Nanobody substitutions against a Helicobacter GemA/Gp16 family phage protein

Target, a GemA/Gp16 family phage protein from Helicobacter: MKTIKANRKSLLCIIHTHPQYKTIKENNAWESWLLVRYGVESCKALCDDELREVIGIFNGHISDRDFVKREHRGEMISGSQERKIAALLALLGWGDGAYCKFVKRQIGDLKLPHTLSKSEATCVITGLQKIVGER

Starting nanobody, numbered sequentially along the chain: QVQLQESGGGLVQAGGSLRLSCAASGSISSFNALGWYRQAPGKLRELVAAIASDGYTLYADSVKGRFTISRDNAKNTVYLQMNSLKAEDTAVYYCNAVRGSYDGGDDYWGQGTQVTVSS

Backbone model:
Amino acid sequence: MKTIKANRKSLLCIIHTHPQYKTIKENNAWESWLLVRYGVESCKALCDDELREVIGIFNGHISDRDFVKREHRGEMISGSQERKIAALLALLGWGDGAYCKFVKRQIGDLKLPHTLSKSEATCVITGLQKIVGER
Amino acid sequence: QVQLQESGGGLVQAGGSLRLSCAASGSISSFNALGWYRQAPGKLRELVAAIASDGYTLYADSVKGRFTISRDNAKNTVYLQMNSLKAEDTAVYYCNAVRGSYDGGDDYWGQGTQVTVSS
């Protein structure tokens, strides 16, 4: 779903200047809004596709009701997600160095798989699946 | 603490032009987003235009083609050039600046400048 072709800084500008964001921020509800929908307290933990989803929700192009049911970032990675990351890394032939570069680029932080939140793991898995599919 | 001061508002006839300025007390180069909002009496405040640190601009549909946002980092000033003004553009215009890159961080507002468009 790529309805907005903008780099990360532009996506953040769109979000921060959106009237929906300003209303949420003025009510001191931005962190709660993120926690309910993504399980995170900051947009820093969202990948670019998730930032586009936020914009889609704000613009009414994506149903907000569907996102309330998503797994929260506050929960830690599941064993199933961890095994899926390991399988994808094995398919790619990636060692720790390639993983570290990828995860730093993907989520903005260097984390071992077992320290990822569920939301972070979803973002990492999606990114790895995309790379596997391009091979 | 950054202070924002708008100027350039006033009374203008429909079809006319105004240029709003927003002077910041500190460097605007450090802000992720700078913008202009407006609020008419009895209405919600709405976004007019915004400019990102990388130069990306966005405009409300109602002002596209008529208004242009720009910035001058050397003068720490944000501008809104308003052409082909209409009565519905009548509002108090507010400058807004966002410092933080992820969650907005510090969010600064000016005191506002009145724009009145007479028919």
């Amino acid at each position: 779903m790529k309805t907005i072709k903008a780099n990360r800084k532009s996506l953040l500008c769109i979000i921060h200047t959106h009237p929906q964001y300003k209303t949420i921020k003025e009510n001191n509800a931005w962190e709660s809004w993120l926690l309910v929908r993504y399980g995170v307290e900051s947009c820093k933990a969202l990948c670019d596709d998730e930032l586009r989803e936020v914009i889609g929700i704000f613009n009414g192009h994506i149903s907000d009701r569907d996102f309330v049911k998503r797994e929260h970032r506050g929960e830690m990675i599941s064993g199933s997600q961890e095994r899926k990351i390991a399988a994808l890394l094995a398919l790619l032939g990636w060692g720790d160095g390639a993983y570290c570069k990828f995860v730093k680029r993907q989520i903005g932080d260097l984390k071992l798989p077992h320290t990822l939140s569920k939301s972070e793991a979803t973002c990492v898995i999606t990114g790895l699946q995309k790379i596997v599919g391009e091979r | 603490q950054v202070q924002l001061q708008e100027s350039g508002g006033g009374l203008v006839q429909a079809g006319g032009s105004l240029r709003l300025s927003c002077a910041a007390s500190g460097s605007i180069s450090s802000f992720n987003a700078l913008g202009w909002y407006r609020q008419a009496p009895g209405k919600l405040r709405e976004l007019v235009a915004a400019i990102a640190s990388d130069g990306y601009t966005l405009y409300a549909d109602s002002v596209k083609g008529r208004f242009t946002i720009s910035r001058d980092n050397a003068k720490n000033t944000v501008y809104l050039q308003m052409n082909s003004l209409k009565a519905e553009d009548t509002a108090v215009y507010y400058c807004n600046a966002v410092r933080g890159s992820y969650d907005g961080g510090d969010d600064y507002w000016g005191q506002g400048t009145q724009v009145t468009v007479s028919s």

All structures and binding outcomes here were predicted by computation, and none was measured.

Mutant 1. The nanobody received threonine in place of Ser53, arginine in place of Ser101, glutamate in place of Tyr102 and isoleucine in place of Gly104. It ranked worse than the starting design, which remained the template. Neither could be placed reliably on the target, so no contacts explained the difference.

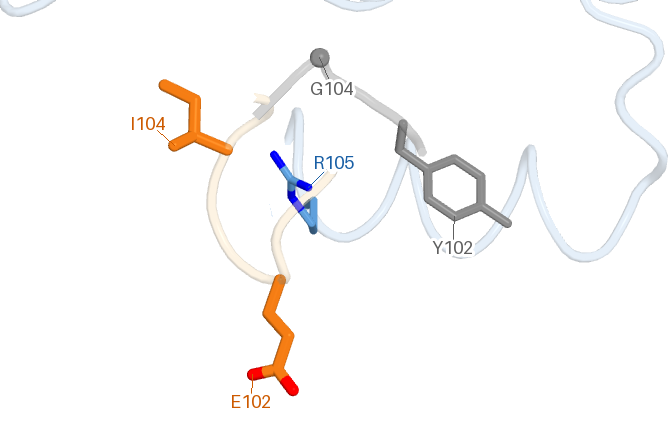
Glu102 and Ile104 near target Arg105, with old side chains gray, new ones orange and target residues blue. Throughout, dashed lines are the polar contacts of just the one model drawn; the description keeps to bonds found in a majority of the models.

Mutant 2. With asparagine in place of Asp54, aspartate in place of Asn96, isoleucine in place of Gly104 and glutamate in place of Gly105, predicted binding was stronger, and this became the template. A defined interface appeared. In CDR3, Glu105 hydrogen-bonded to the target's His16, Trp30 and Cys43 backbone, while its own backbone bonded to target Lys25. Asp96 formed a salt bridge with target Lys22, whereas Ile104 only grazed the surface. In CDR2, Asn54 bonded to target Asn7 and lay against Lys9. Glu105 had the richest contacts, but the gain belonged to the substitutions as a set.

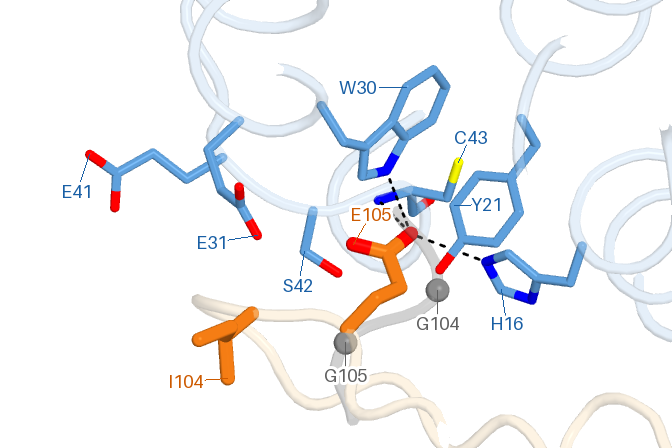
Glu105 and Ile104 replacing glycines, with target His16, Trp30, Glu31 and Cys43.

Mutant 3. Arginine in place of both Leu58 and Gly100, alanine in place of Val98 and asparagine in place of Glu105 ranked far worse, and were dropped. No dependable binding geometry remained. Val98 had rested on target His16, and shorter, uncharged Asn105 may have been unable to reach the partners of Glu105. The arginines also added bulk and positive charge where the template had lightly touched target Thr17 and Lys44.

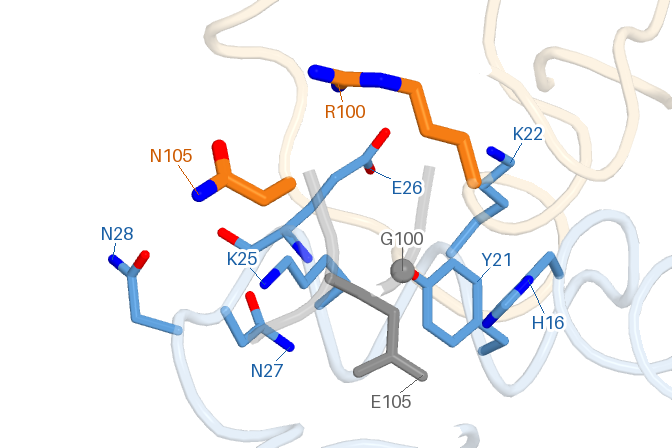
Asn105 and Arg100 overlaid near target His16, Tyr21, Lys22 and Lys25.

Mutant 4. Serine in place of Asp107, alone, made predicted affinity fall sharply, and the template was kept. This CDR3 aspartate had formed a salt bridge with target Lys22 and had both hydrogen-bonded to and leaned on Tyr21. Serine is neutral and shorter, and with it the complex became uncertain. The carboxylate probably served as an anchor.

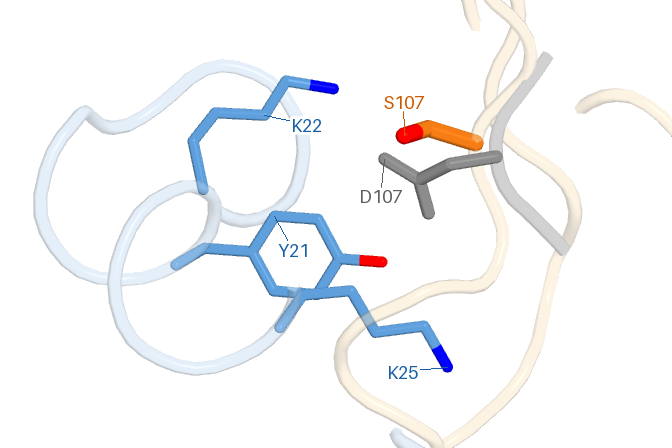
Serine replacing Asp107, overlaid beside target Tyr21, Lys22 and Lys25.

Mutant 5. Serine in place of Gly100 was computed to be strongly favorable and was carried forward. Glycine had only brushed target Lys44, whereas serine settled against it. Nearby, Glu105 gained contact with target Tyr21 and a backbone hydrogen bond to target Glu31, although Asp107 no longer leaned on Tyr21. A small side chain may have filled a gap while restraining a flexible part of CDR3.

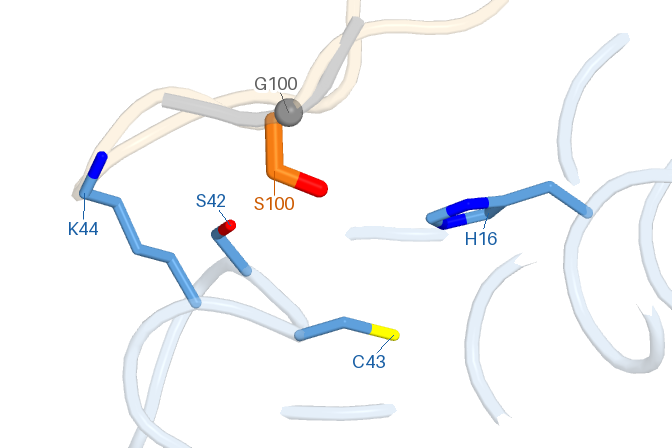
Serine replacing Gly100, with target His16, Ser42, Cys43 and Lys44.

Mutant 6. This mutant had valine in place of Asn32, leucine in place of Ala33, tyrosine in place of Ala52 and alanine in place of Asn54. It was predicted to bind far more weakly, lacked a reliable placement and was set aside. Asn32 in CDR1 had hydrogen-bonded to target His16, and Asn54 to target Asn7, bonds that hydrocarbon side chains cannot make. Both original alanines had sat against target Cys13, where leucine and tyrosine may have been too large.

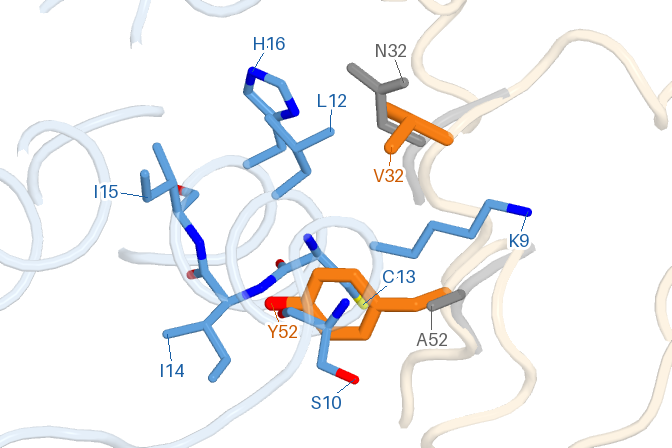
Val32 and Tyr52 overlaid near target Leu12, Cys13 and His16.

Mutant 7. Aspartate in place of Asn54, alanine in place of Ser100, and glycine in place of both Ile104 and Glu105 ranked far worse, so the template stood. Apart from position 100, these were returns to the starting residues, and the interface was again unresolved. Removing the Glu105 side chain, which had bonded to target His16, Trp30 and Ser42, was a plausible cause, though this mutant did not isolate it.

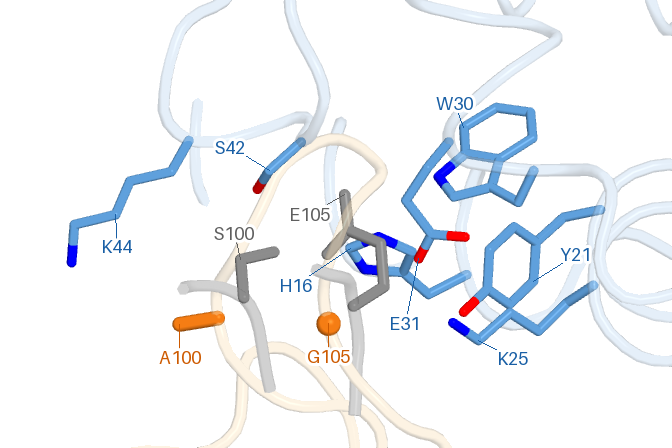
Gly105 and Ala100 overlaid near target His16, Trp30, Ser42 and Lys44.

Mutant 8. Valine in place of Ala33 left predicted binding about the same and was not adopted. Either residue rested on target Cys13. Elsewhere, the nanobody's Leu58 gained contact with Cys13 while its Ala50 lost contact with target Thr17. The site apparently accepted a slightly larger hydrophobic group without benefiting from it.

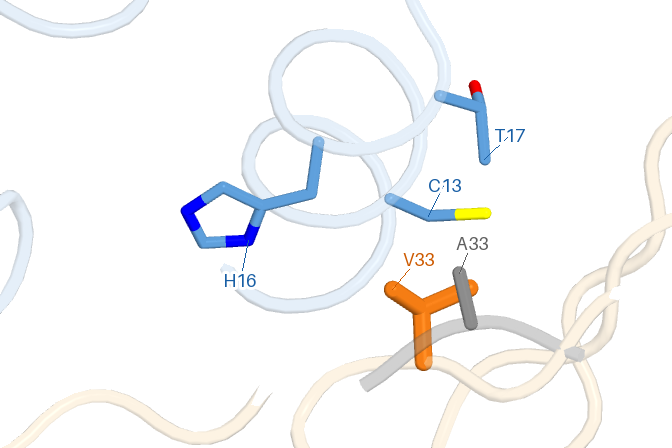
Valine replacing Ala33, with target Cys13, His16 and Thr17.

Mutant 9. With methionine in place of Glu105 as the only substitution, predicted affinity fell steeply and the glutamate was retained. The model no longer settled on a trustworthy complex. Methionine has comparable reach and might have lain against target Tyr21 and Trp30, but it cannot reproduce a carboxylate's hydrogen bonds to His16, Trp30 and Ser42. Filling the space was apparently not enough.

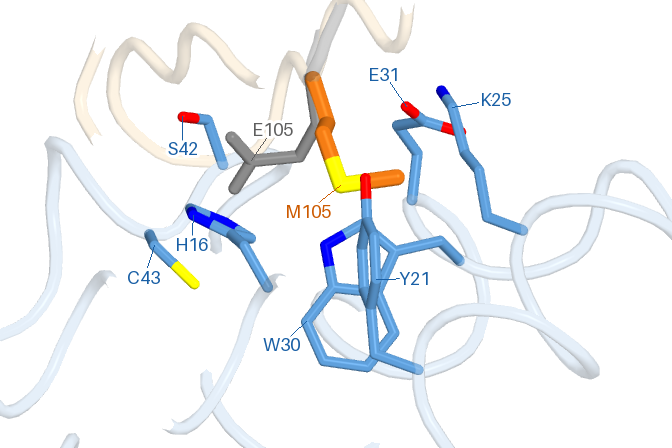
Methionine replacing Glu105, overlaid among target His16, Tyr21, Trp30 and Ser42.

Mutant 10. Aspartate in place of Asn32, glutamine in place of Tyr56, asparagine in place of Asp96 and glycine in place of Ser101 ranked better, giving a new template. Gln56 exchanged tyrosine's contact with target Ser10 and Ile14 for a hydrogen bond to Ser10, which Asn54 now also bonded. Asp32 stayed against target Leu12 and His16 but lost the hydrogen bond to the latter. Asn96 held target Lys22 by a hydrogen bond instead of a salt bridge, and Gly101 preserved a backbone bond to target Ser42. Ser100 gained contact with target Cys43, while Asp103 came close to the like-charged target Glu41. With gains and losses so mixed, no single substitution could be credited.

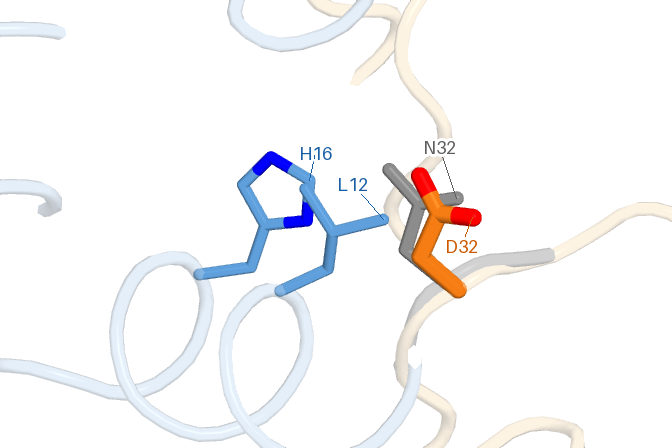
Aspartate replacing Asn32, with target Leu12 and His16.

Mutant 11. Tyrosine in place of both Asn54 and Asp103, aspartate in place of Asn96 and leucine in place of Tyr102 were computed to be very unfavorable together and were discarded. The nanobody's position became uncertain. Asp96 had been compatible with earlier templates, and Tyr102 had made only glancing contact. A likelier cost was at position 54, where a bulky ring replaced the amide that bonded to target Asn7 and Ser10, although the ring introduced near target Glu41 may also have mattered.

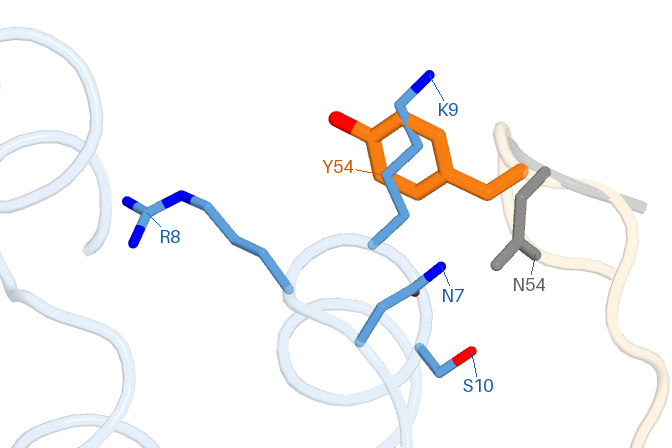
Tyrosine replacing Asn54, overlaid near target Asn7, Lys9 and Ser10.

Mutant 12. Given aspartate in place of Ser53, asparagine in place of Gly101, methionine in place of Ile104 and serine in place of Asp107, the nanobody ranked far worse, and the template was unchanged. No credible complex emerged. Serine at 107 had already been very costly alone, and it again removed the charge paired with target Lys22. That could have masked any effect of the others, including those at Gly101 and Ile104, which had touched target Ser42 and Glu31 respectively.

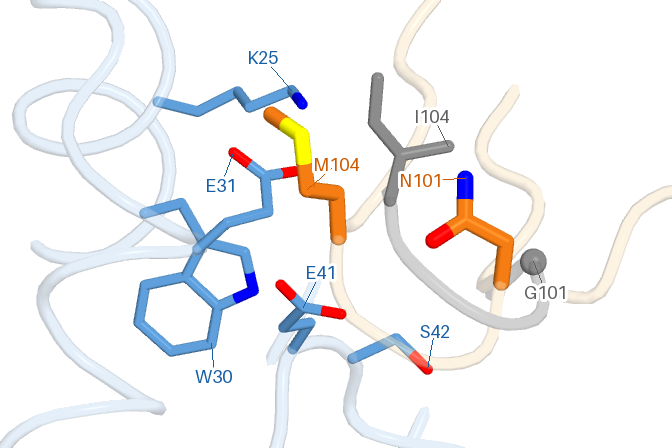
Met104 and Asn101 overlaid near target Glu31, Glu41 and Ser42.

Mutant 13. Predicted binding was much weaker with serine in place of Asp32, glutamine in place of Ala33, methionine in place of Ser53 and leucine in place of Val98, and none was kept. The binding geometry could not be established. Ala33 had fitted against target Cys13, and Val98 against His16 and Tyr21, so longer side chains may have crowded these close contacts. Serine also offered less surface to target Leu12 and His16 than Asp32 had.

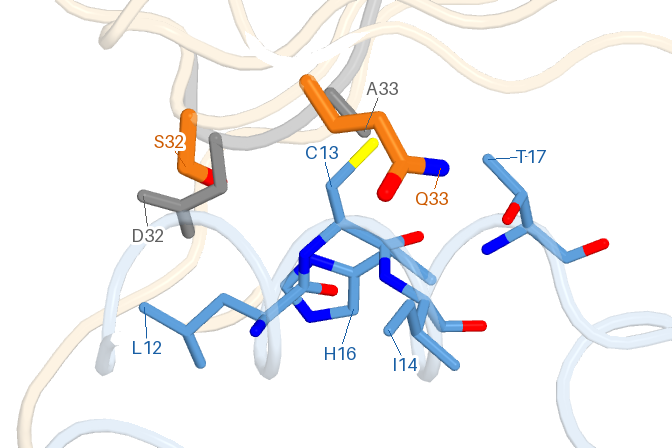
Gln33 and Ser32 overlaid near target Leu12, Cys13 and His16.

Mutant 14. Asparagine in place of Asp32, isoleucine in place of Ala52, aspartate in place of Asn54 and glycine in place of Ile104 ranked far worse and were not taken forward. The nanobody still docked, but in a shifted position. Ile52 spread across target Ser10, Cys13 and Ile14, while Ala33 lost Cys13, Gln56 lost its bond to Ser10, and Asn32 left target Leu12 and His16. Asp54 bonded to target Ser10 but not Asn7, and the Gly104 backbone bonded to His16. The larger residue at 52 may have displaced the nanobody, with new contacts failing to compensate for the old.

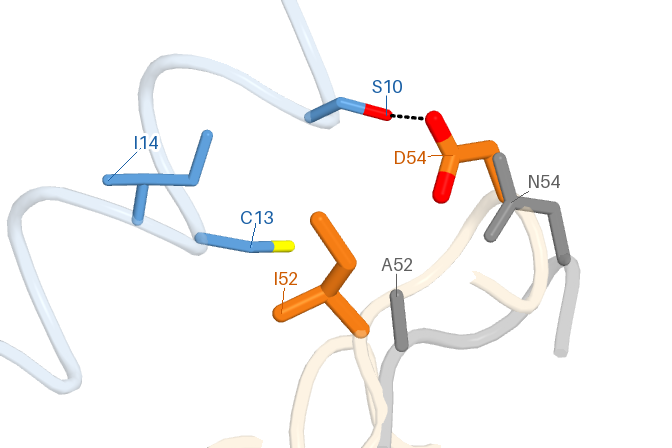
Ile52 and Asp54 overlaid on the residues they replaced, with target Ser10, Cys13 and Ile14.

Mutant 15. Leucine in place of Ile51 made no appreciable difference to predicted affinity, so the template kept isoleucine. Both residues had only marginal contact with target Cys13, consistent with a conservative exchange at a CDR2 position that contributed little directly.

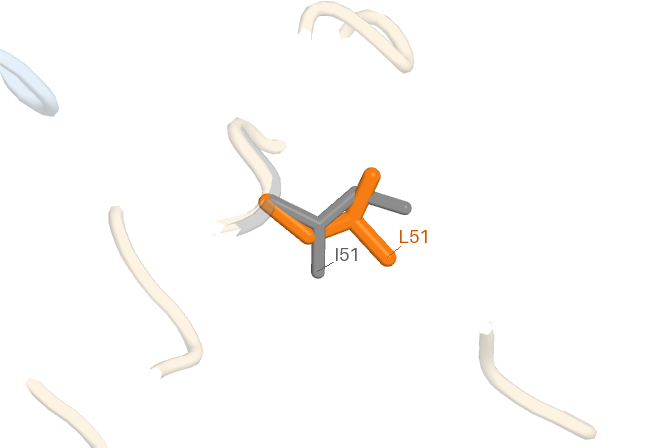
Leucine replacing Ile51, with no target residue near enough to be drawn.

Mutant 16. This one combined glycine in place of both Ala33 and Ser53, glutamine in place of Ser100 and serine in place of Asp107. It was predicted to bind far more weakly, could not be docked with confidence and was dropped. The lost grip of Asp107 on target Tyr21 and Lys22 again offered a sufficient explanation. Gly33 also removed the methyl group facing target Cys13, and glutamine may have been too long beside target Cys43 and Lys44.

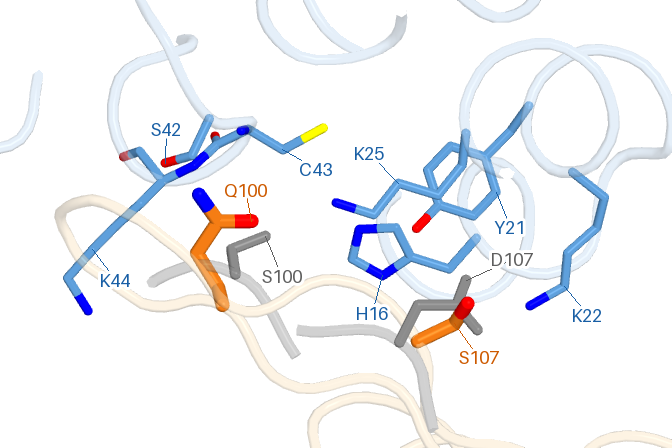
Gln100 and Ser107 overlaid near target Tyr21, Lys22, Cys43 and Lys44.

Mutant 17. Arginine in place of Glu105 was computed to be highly unfavorable, leaving the template as it was. Glutamate had sat near the like-charged target Glu31, yet reversing its charge left no well-defined complex. Arginine is larger and donates hydrogen bonds, so it probably could not replace an acceptor facing target His16, Trp30 and the Cys43 backbone.

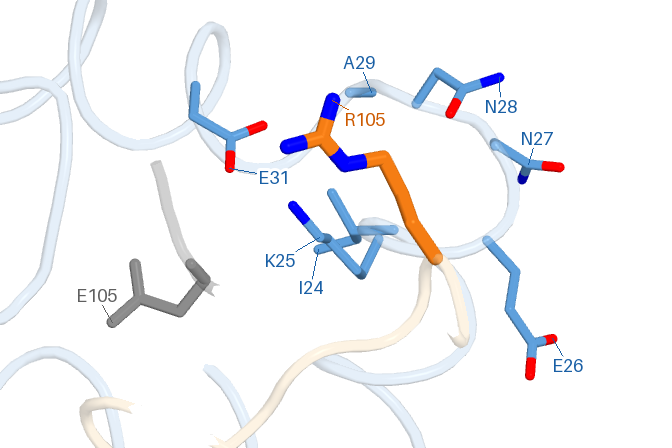
Arginine replacing Glu105, overlaid near target Lys25, Glu26 and Glu31.

Mutant 18. With serine in place of Asp103, the design ranked about level with the template, which was retained. Serine maintained contact with target Glu41 and removed the close pairing of negative charges. That repulsion apparently cost little, perhaps because water screened it.

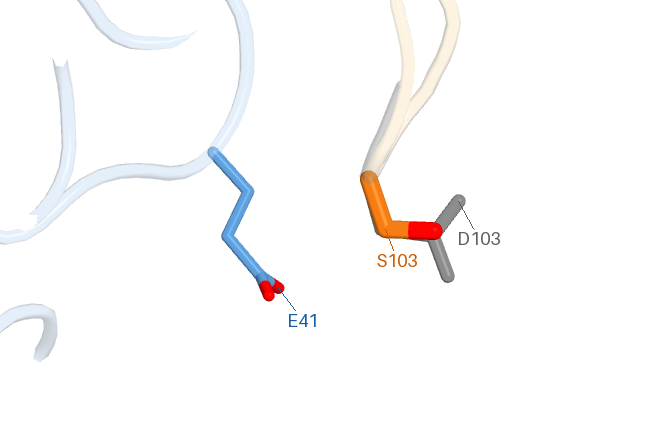
Serine replacing Asp103, with target Glu41.

The best design overall was mutant 10, which also carried substitutions from mutants 2 and 5. It ranked far better than the start and had a confidently predicted interface.

Its sequence: QVQLQESGGGLVQAGGSLRLSCAASGSISSFDALGWYRQAPGKLRELVAAIASNGQTLYADSVKGRFTISRDNAKNTVYLQMNSLKAEDTAVYYCNAVRSGYDIEDDYWGQGTQVTVSS

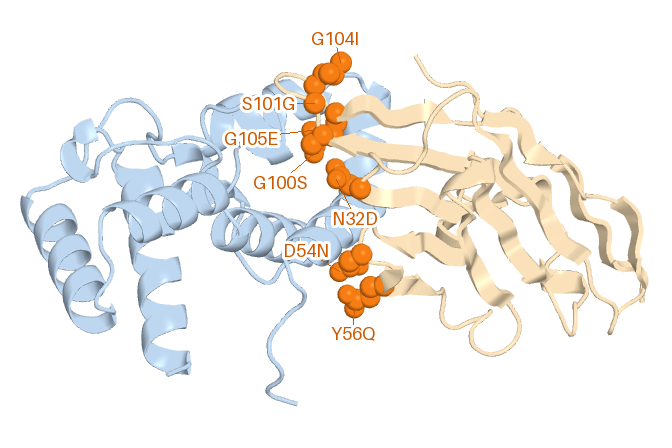
The final complex, with the target pale blue, the nanobody pale orange and side chains differing from the start as orange spheres.

The predictions favored, above all, two carboxylates in CDR3: Glu105 hydrogen-bonding to the target's His16, Trp30 and Cys43 backbone, and Asp107 engaging target Tyr21 and Lys22. Serine at 100, against target Cys43 and Lys44, was much preferred to glycine. Single substitutions supported each of these preferences.

Less directly, the predictions favored compact side chains at nanobody positions 33, 52 and 98, facing target Cys13, His16 and Tyr21, and amides at 54 and 56 for bonding around target Asn7 and Ser10. The framework also took part, with Tyr37 and Trp109 against target Lys22, Leu47 against Thr17, and Arg45 in a salt bridge with Glu26, though none was varied. Valine at 33, leucine at 51 and serine at 103 were tolerated without predicted gain. The clearest things to avoid were replacing either key carboxylate and, on evidence from combined substitutions only, adding much bulk against the target helix that carries Cys13 and His16.